# Minibinder mutations against a bacterial antibiotic biosynthesis monooxygenase

A glutamate stands out on the helical binding site of this bacterial antibiotic biosynthesis monooxygenase: the starting 72-residue minibinder meets it with both hydrophobic side chains and lysines.

Target sequence: MLVLVVSLKVKSEMRAKFLEAAEDDSTCSVRDEPGCLRFDVVQDQADPNHFFFYEVYRDEAALEAHRKTPHYPRWRQAAEVCLAEPSQVTRSVSVFPRAYR

Starting binder: GKLTLEERVEKVRALVEAYKAAPDKKPVADELFTAFGKLVIALDEEEYTDEIAKGKAEVKAQVTPVVLEIYQ

This is the structural model for those sequences.
Amino acid sequence: MLVLVVSLKVKSEMRAKFLEAAEDDSTCSVRDEPGCLRFDVVQDQADPNHFFFYEVYRDEAALEAHRKTPHYPRWRQAAEVCLAEPSQVTRSVSVFPRAYR
Amino acid sequence: GKLTLEERVEKVRALVEAYKAAPDKKPVADELFTAFGKLVIALDEEEYTDEIAKGKAEVKAQVTPVVLEIYQ
């Protein structure tokens, strides 16, 4: 499976709007995309303005489909305004678990 | 089909002006958010140059005050 590990640093005044957009993106992705198997949003306990997305896609085609959804431009608009700096994306392949439920 | 970068910039700028003039702002705001998001996606697909980075910053500066107003 294809995994994106995304580090996001938000402007403190935009954190609430960032979380609304992150909820929209994560919820729509898991609900509406058959190829999106997981989309976790977590907050760094040491920095309340630092978040990670953990996104799991079946394959490259599923990730491409994610980027063509109507919710993806909504997320990209929000990220452009809310992030203090460009997000850092690490493209990975899943090693364990060997299968997702 | 697919819009050029210049066409996407023009669309975003036109929607900013339409938003300012609109008696019912929500449909125009929704359209602006979509157009700006698609422009950001298209710009991020381009190979980095100082010109691309400057152009992105310029459009962002024009749109951000409107987006912040809508967020309220």

All structures and effects on binding are computational predictions, not measurements.

That glutamate, target Glu80, lies against binder Phe36 and Val40 and forms salt bridges with Lys56 and Lys60. Binder helix 2 also covers target Tyr72, Pro73, Arg76 and Gln77, while helix 3 reaches target Met14, Lys17 and Val81. All mutations are in the binder. Each mutant derives from, and is compared with, the reference: the best design so far.

## 1. Positions 36, 64 and 68

Mutating phenylalanine 36 to glycine, threonine 64 to phenylalanine and leucine 68 to phenylalanine gives a large predicted loss. No reliable complex emerges. Glycine removes the ring that covers target Gln77 and Glu80, and the new rings may crowd target Met14 and Val81.

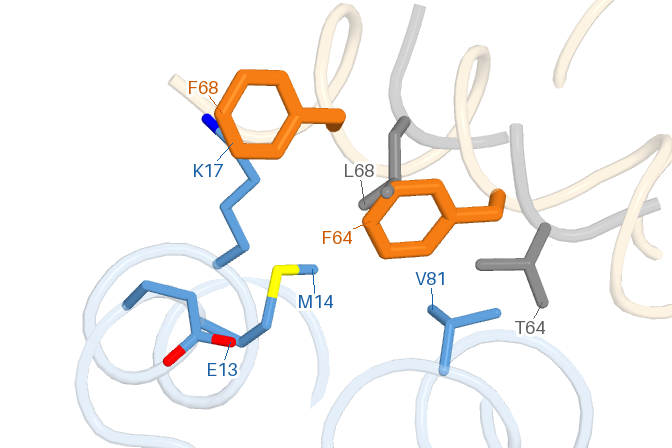
Leucine 68 and threonine 64 to phenylalanine near target Met14 and Val81, with old side chains gray, new ones orange and target residues blue. These views use one predicted model apiece and draw its polar contacts as dashes; the text counts only contacts that most of the models share.

## 2. Positions 40, 41 and 60

With valine 40 to isoleucine, isoleucine 41 to methionine and lysine 60 to methionine, the ranking is essentially unchanged and the reference stays. Both helix 2 replacements keep their partners. Met60 still touches target Glu80 but loses the salt bridge and backbone hydrogen bond, suggesting these are dispensable here.

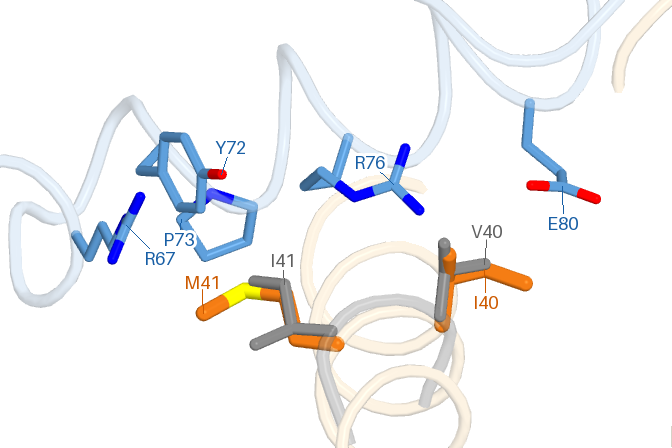
Isoleucine 41 to methionine and valine 40 to isoleucine, with target Tyr72, Pro73, Arg76 and Glu80.

## 3. Positions 40, 41 and 64

Combining valine 40 to glutamate, isoleucine 41 to leucine and threonine 64 to lysine is computed to be highly unfavorable. The binder's placement is uncertain, but Glu40 would bring a negative charge beside target Glu80.

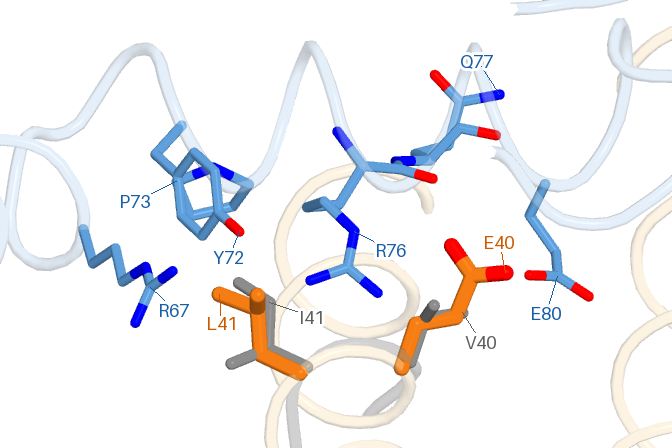
Isoleucine 41 to leucine and valine 40 to glutamate, overlaid on the reference pose near target Arg76 and Glu80.

## 4. Positions 33, 37 and 71

Phenylalanine 33 to glutamate, glycine 37 to alanine and tyrosine 71 to leucine make a much poorer predicted binder. It docks unreliably, perhaps because aromatic packing on target Gln77, Met14 and Lys17 goes, along with tyrosine's hydrogen bond to Gln77.

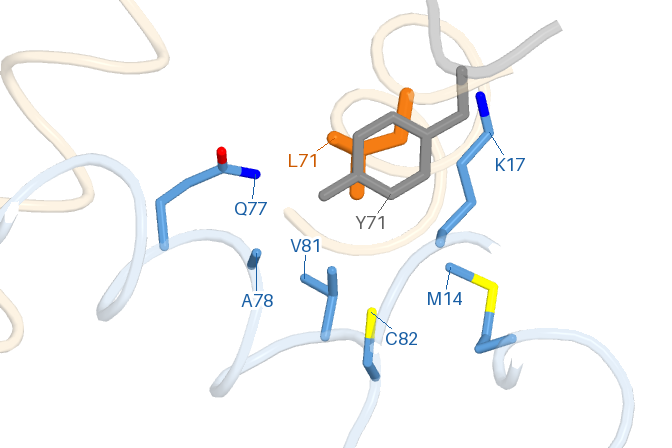
Tyrosine 71 to leucine, with target Met14, Lys17 and Gln77.

## 5. Positions 36, 38 and 40

The mutant carrying phenylalanine 36 to leucine, lysine 38 to proline and valine 40 to alanine ranks far lower. Its interface is unresolved. Proline may distort helix 2 where Lys38 meets target Pro73, and alanine offers target Glu80 less surface.

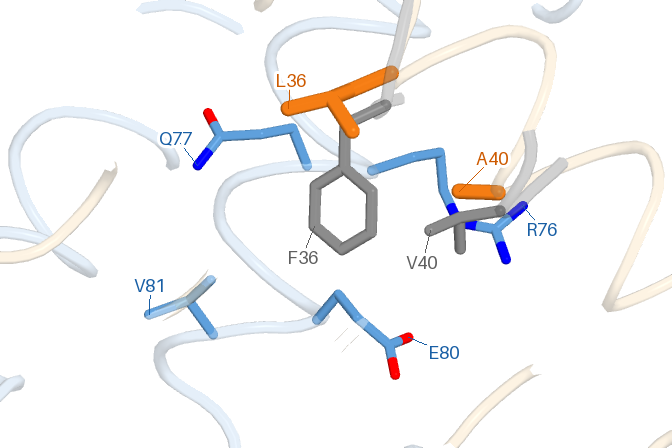
Phenylalanine 36 to leucine and valine 40 to alanine, overlaid on the reference pose near target Gln77 and Glu80.

## 6. Positions 40 and 44

A large predicted loss follows valine 40 to asparagine with aspartate 44 to phenylalanine. Although no dependable model results, phenylalanine cannot keep the salt bridge to target Arg76, and asparagine makes a packing position polar.

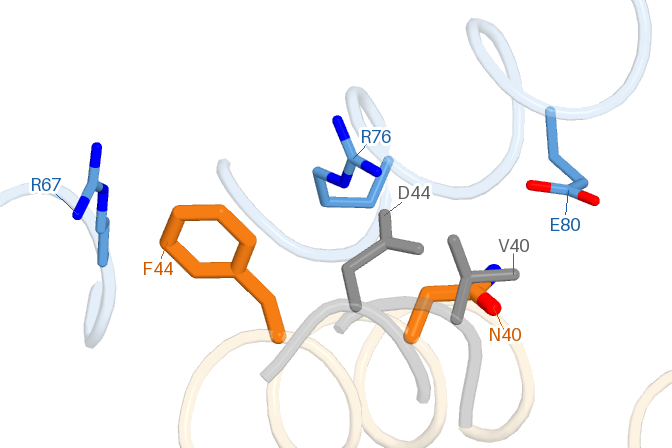
Valine 40 to asparagine and aspartate 44 to phenylalanine, with target Arg76 and Glu80.

## 7. Positions 36 and 56

Phenylalanine 36 to leucine with lysine 56 to tyrosine is computed to be about neutral and is not kept. Leu36 touches target Gln77 but not Glu80, where Tyr56 replaces a salt bridge with packing and a hydrogen bond. Binder Val67 and Tyr71 gain packing, while Tyr71 loses its hydrogen bond to target Gln77. These changes may cancel.

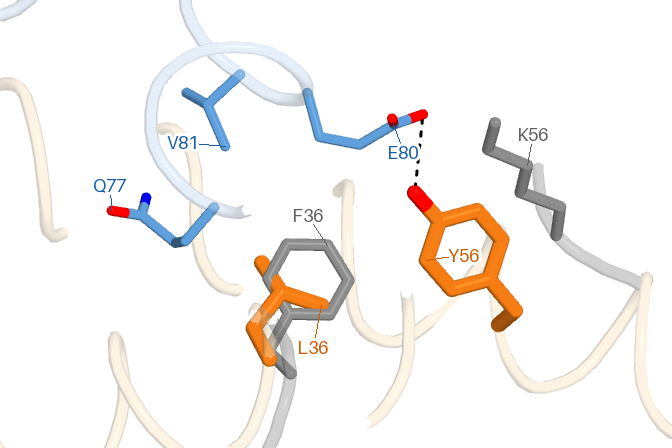
Phenylalanine 36 to leucine and lysine 56 to tyrosine, with target Gln77 and Glu80.

## 8. Positions 33, 36 and 44

Together, phenylalanine 33 to arginine, phenylalanine 36 to valine and aspartate 44 to methionine rank far lower. The binder finds no clear placement, plausibly because it loses both the rings on target Gln77 and the charge pairing with target Arg76.

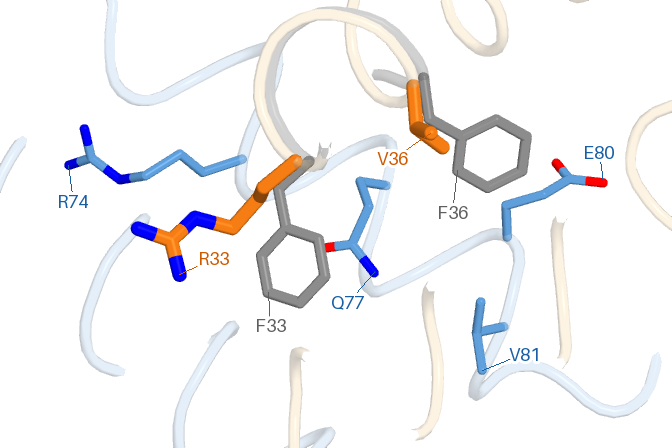
Phenylalanine 33 to arginine and phenylalanine 36 to valine, overlaid on the reference pose near target Arg74 and Gln77.

## 9. Positions 36, 44 and 68

Changing phenylalanine 36 to leucine, aspartate 44 to glutamine and leucine 68 to tyrosine yields a far poorer predicted binder. Its contacts are uncertain. Because mutant 7 tolerates Leu36, suspicion falls on the missing charge opposite target Arg76 or added bulk at target Met14.

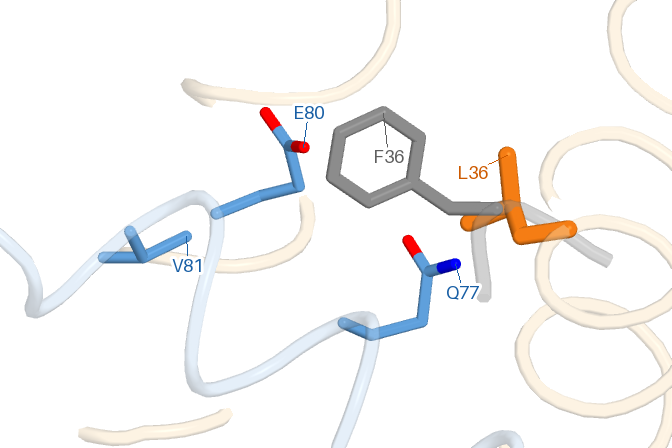
Phenylalanine 36 to leucine, with target Gln77, Glu80 and Val81.

## 10. Positions 37, 41 and 68

Glycine 37 to lysine, isoleucine 41 to valine and leucine 68 to phenylalanine are computed to be strongly unfavorable together. No convincing complex forms. Gly37 grazes target Pro73, Arg76 and Gln77, so lysine may not fit.

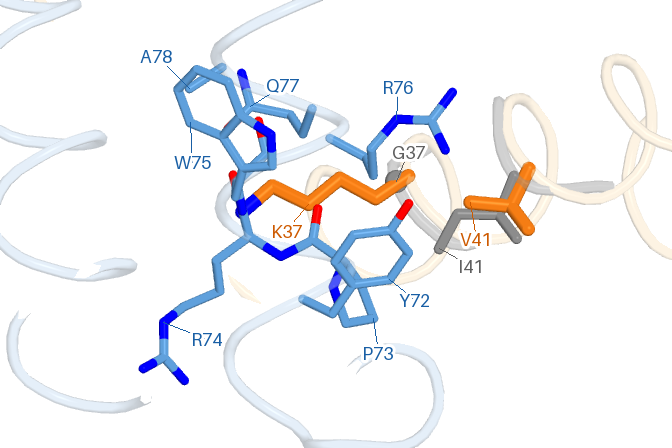
Isoleucine 41 to valine and glycine 37 to lysine, overlaid on the reference pose near target Pro73, Arg76 and Gln77.

## 11. Position 33

Phenylalanine 33 to histidine alone gives a predicted loss. Docking becomes uncertain, suggesting that the smaller, more polar ring is a poor substitute against target Gln77.

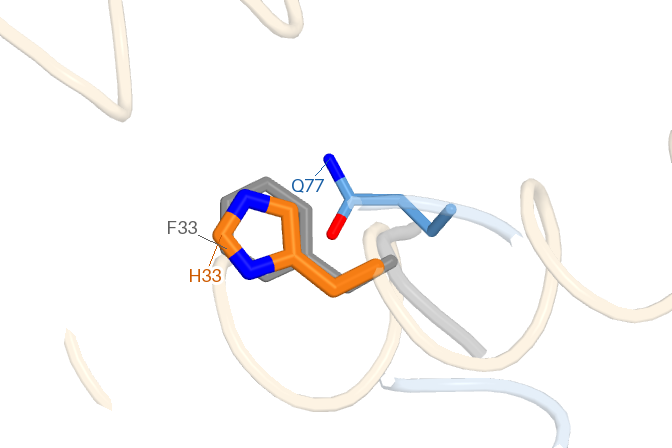
Phenylalanine 33 to histidine, with target Gln77.

## 12. Positions 23 and 44

Proline 23 to lysine with aspartate 44 to glutamate brings a predicted gain and becomes the reference. Glu44 keeps the salt bridge to target Arg76, and like charges no longer sit close between position 44 and target Glu80 or binder Lys60 and target Lys11. Loop position 23 makes no lasting target contact, but either mutation could be responsible.

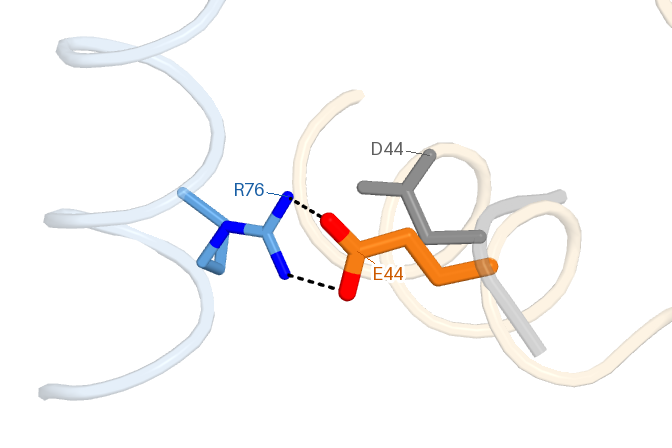
Aspartate 44 to glutamate, with target Arg76.

## 13. Positions 37 and 60

With glycine 37 to serine and lysine 60 to proline, the mutant ranks far lower. Its arrangement is unreliable. Proline removes lysine's bonds to target Glu80 and probably disrupts helix 3, while serine may crowd the interface.

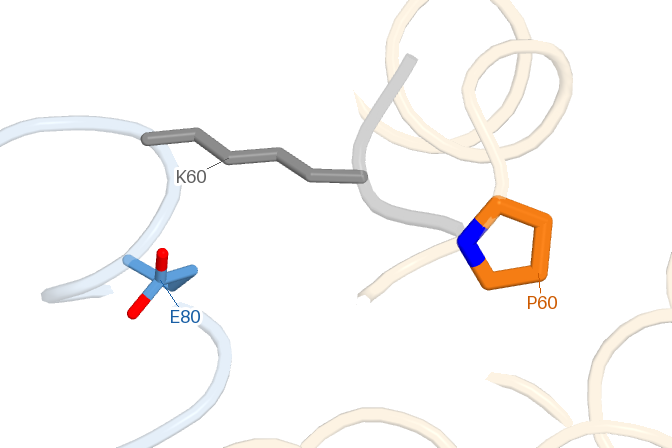
Lysine 60 to proline, overlaid on the reference pose near target Glu80.

## 14. Position 36

Phenylalanine 36 to isoleucine produces a better predicted binder, which becomes the reference. Ile36 stays against target Gln77 but leaves Glu80, which also loses its polar bonds to binder Lys56 and Lys60. These losses do not explain the improvement.

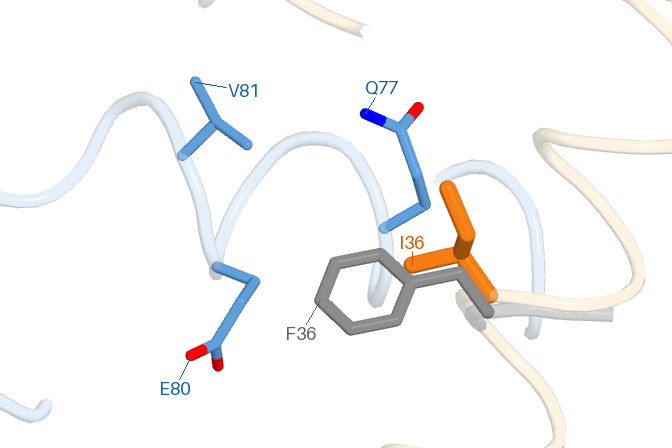
Phenylalanine 36 to isoleucine, with target Gln77, Glu80 and Val81.

## 15. Position 40

Valine 40 to methionine causes a large predicted loss. Both residues rest against target Glu80, so the contacts offer no explanation. Given the tolerance of isoleucine in mutant 2, this position may need a compact, beta-branched side chain.

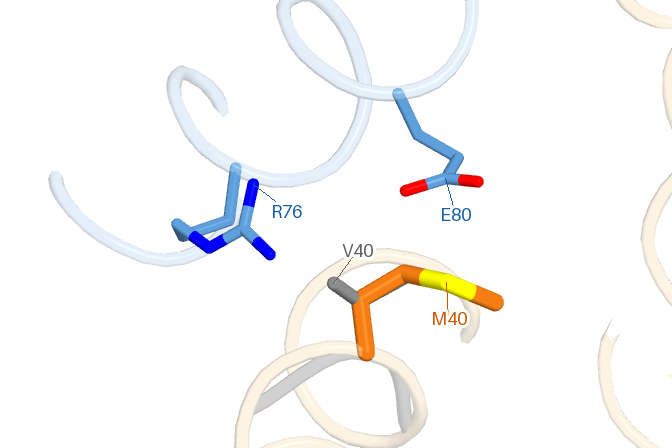
Valine 40 to methionine, with target Arg76 and Glu80.

## 16. Position 44

Reverting glutamate 44 to aspartate is computed to be favorable and is carried forward. Either acid pairs with target Arg76, leaving the difference unexplained. The shorter one may suit the Ile36 background, or the gain in mutant 12 may come from Lys23.

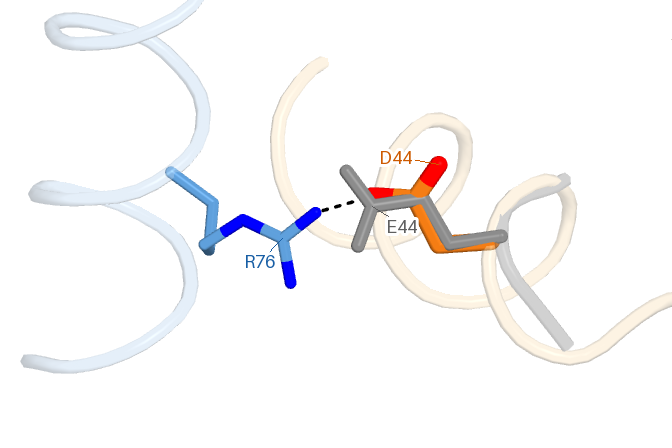
Glutamate 44 to aspartate, with target Arg76.

## 17. Positions 5, 36 and 65

The mutant with leucine 5 to alanine, isoleucine 36 to phenylalanine and proline 65 to glutamate ranks higher and becomes the reference. Target Glu80 regains Phe36 packing and salt bridges from Lys56 and Lys60. Binder Val63 now meets target Gln77, while Val67 and Tyr71 shed some contacts. Positions 5 and 65 lack persistent target contacts, but removing proline may stabilize helix 3. No single mutation can be credited.

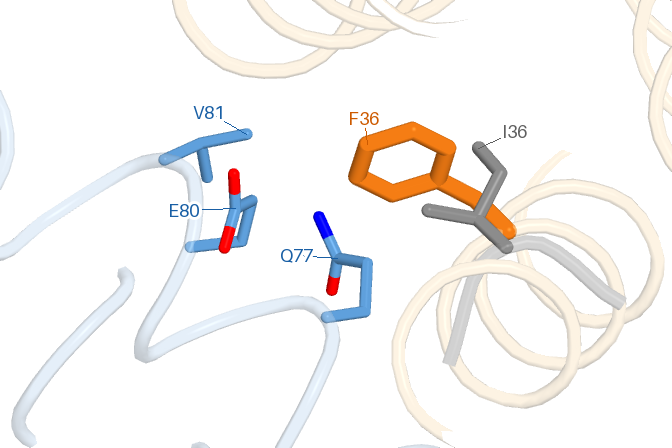
Isoleucine 36 to phenylalanine, with target Gln77, Glu80 and Val81.

## 18. Positions 38, 63 and 72

Lysine 38 to arginine, valine 63 to isoleucine and glutamine 72 to valine give a large predicted loss. Arg38 still meets target Pro73, binder Thr64 gains packing on target Val81, and binder position 72 remains without a stable contact. Ile63 only brushes target Gln77, a possible contributor.

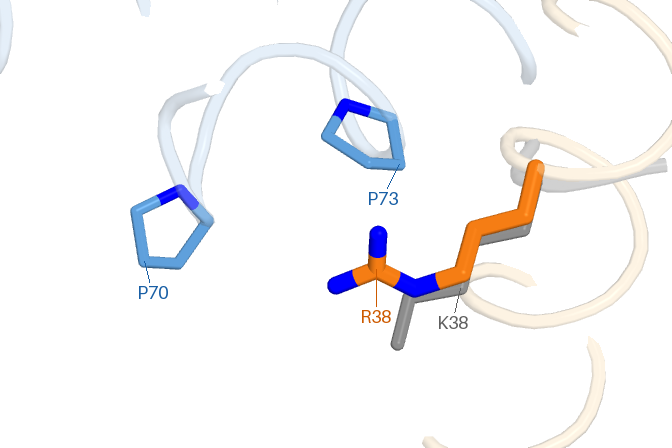
Lysine 38 to arginine, with target Pro70 and Pro73.

## Final design and target preferences

Mutant 17 is the best design and ranks far higher than the start.

Final binder: GKLTAEERVEKVRALVEAYKAAKDKKPVADELFTAFGKLVIALDEEEYTDEIAKGKAEVKAQVTEVVLEIYQ

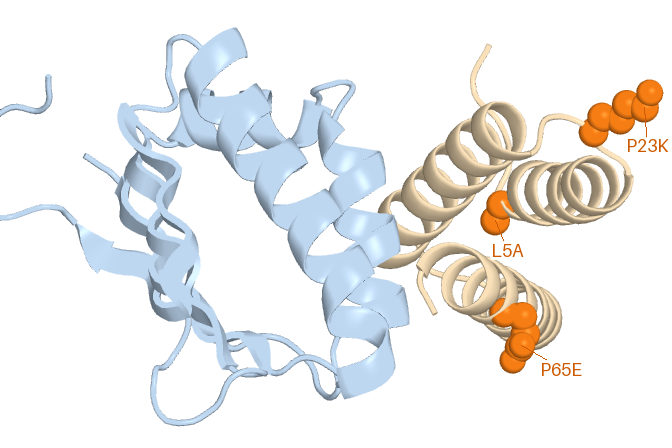
The final complex, with the target pale blue, the binder pale orange and the changed side chains Ala5, Lys23 and Glu65 as orange spheres.

Its net mutations, leucine 5 to alanine, proline 23 to lysine and proline 65 to glutamate, all lack stable target contacts. The predicted gain may therefore reflect how the scaffold presents its original interface residues.

On binder helix 2, the predictions favor phenylalanine at 33 and phenylalanine or isoleucine at 36 against target Gln77, compact Val40 against target Glu80, a hydrophobic residue at 41 over target Tyr72, Pro73 and Arg76, and an acid at 44 paired with that arginine. On helix 3, Val63 meets target Gln77, while Val67, Leu68 and Tyr71 supply nonpolar and aromatic surface around target Met14 and Lys17, with Tyr71 hydrogen-bonding to target Glu20. Binder Lys56 and Lys60 complement target Glu80, although their salt bridges appear replaceable.

The predictions disfavor histidine at 33 and methionine at 40. On the weaker evidence of combined mutations, they also argue against prolines within the helices, enlarging Gly37, polar residues at 40 and removing the charge at 44.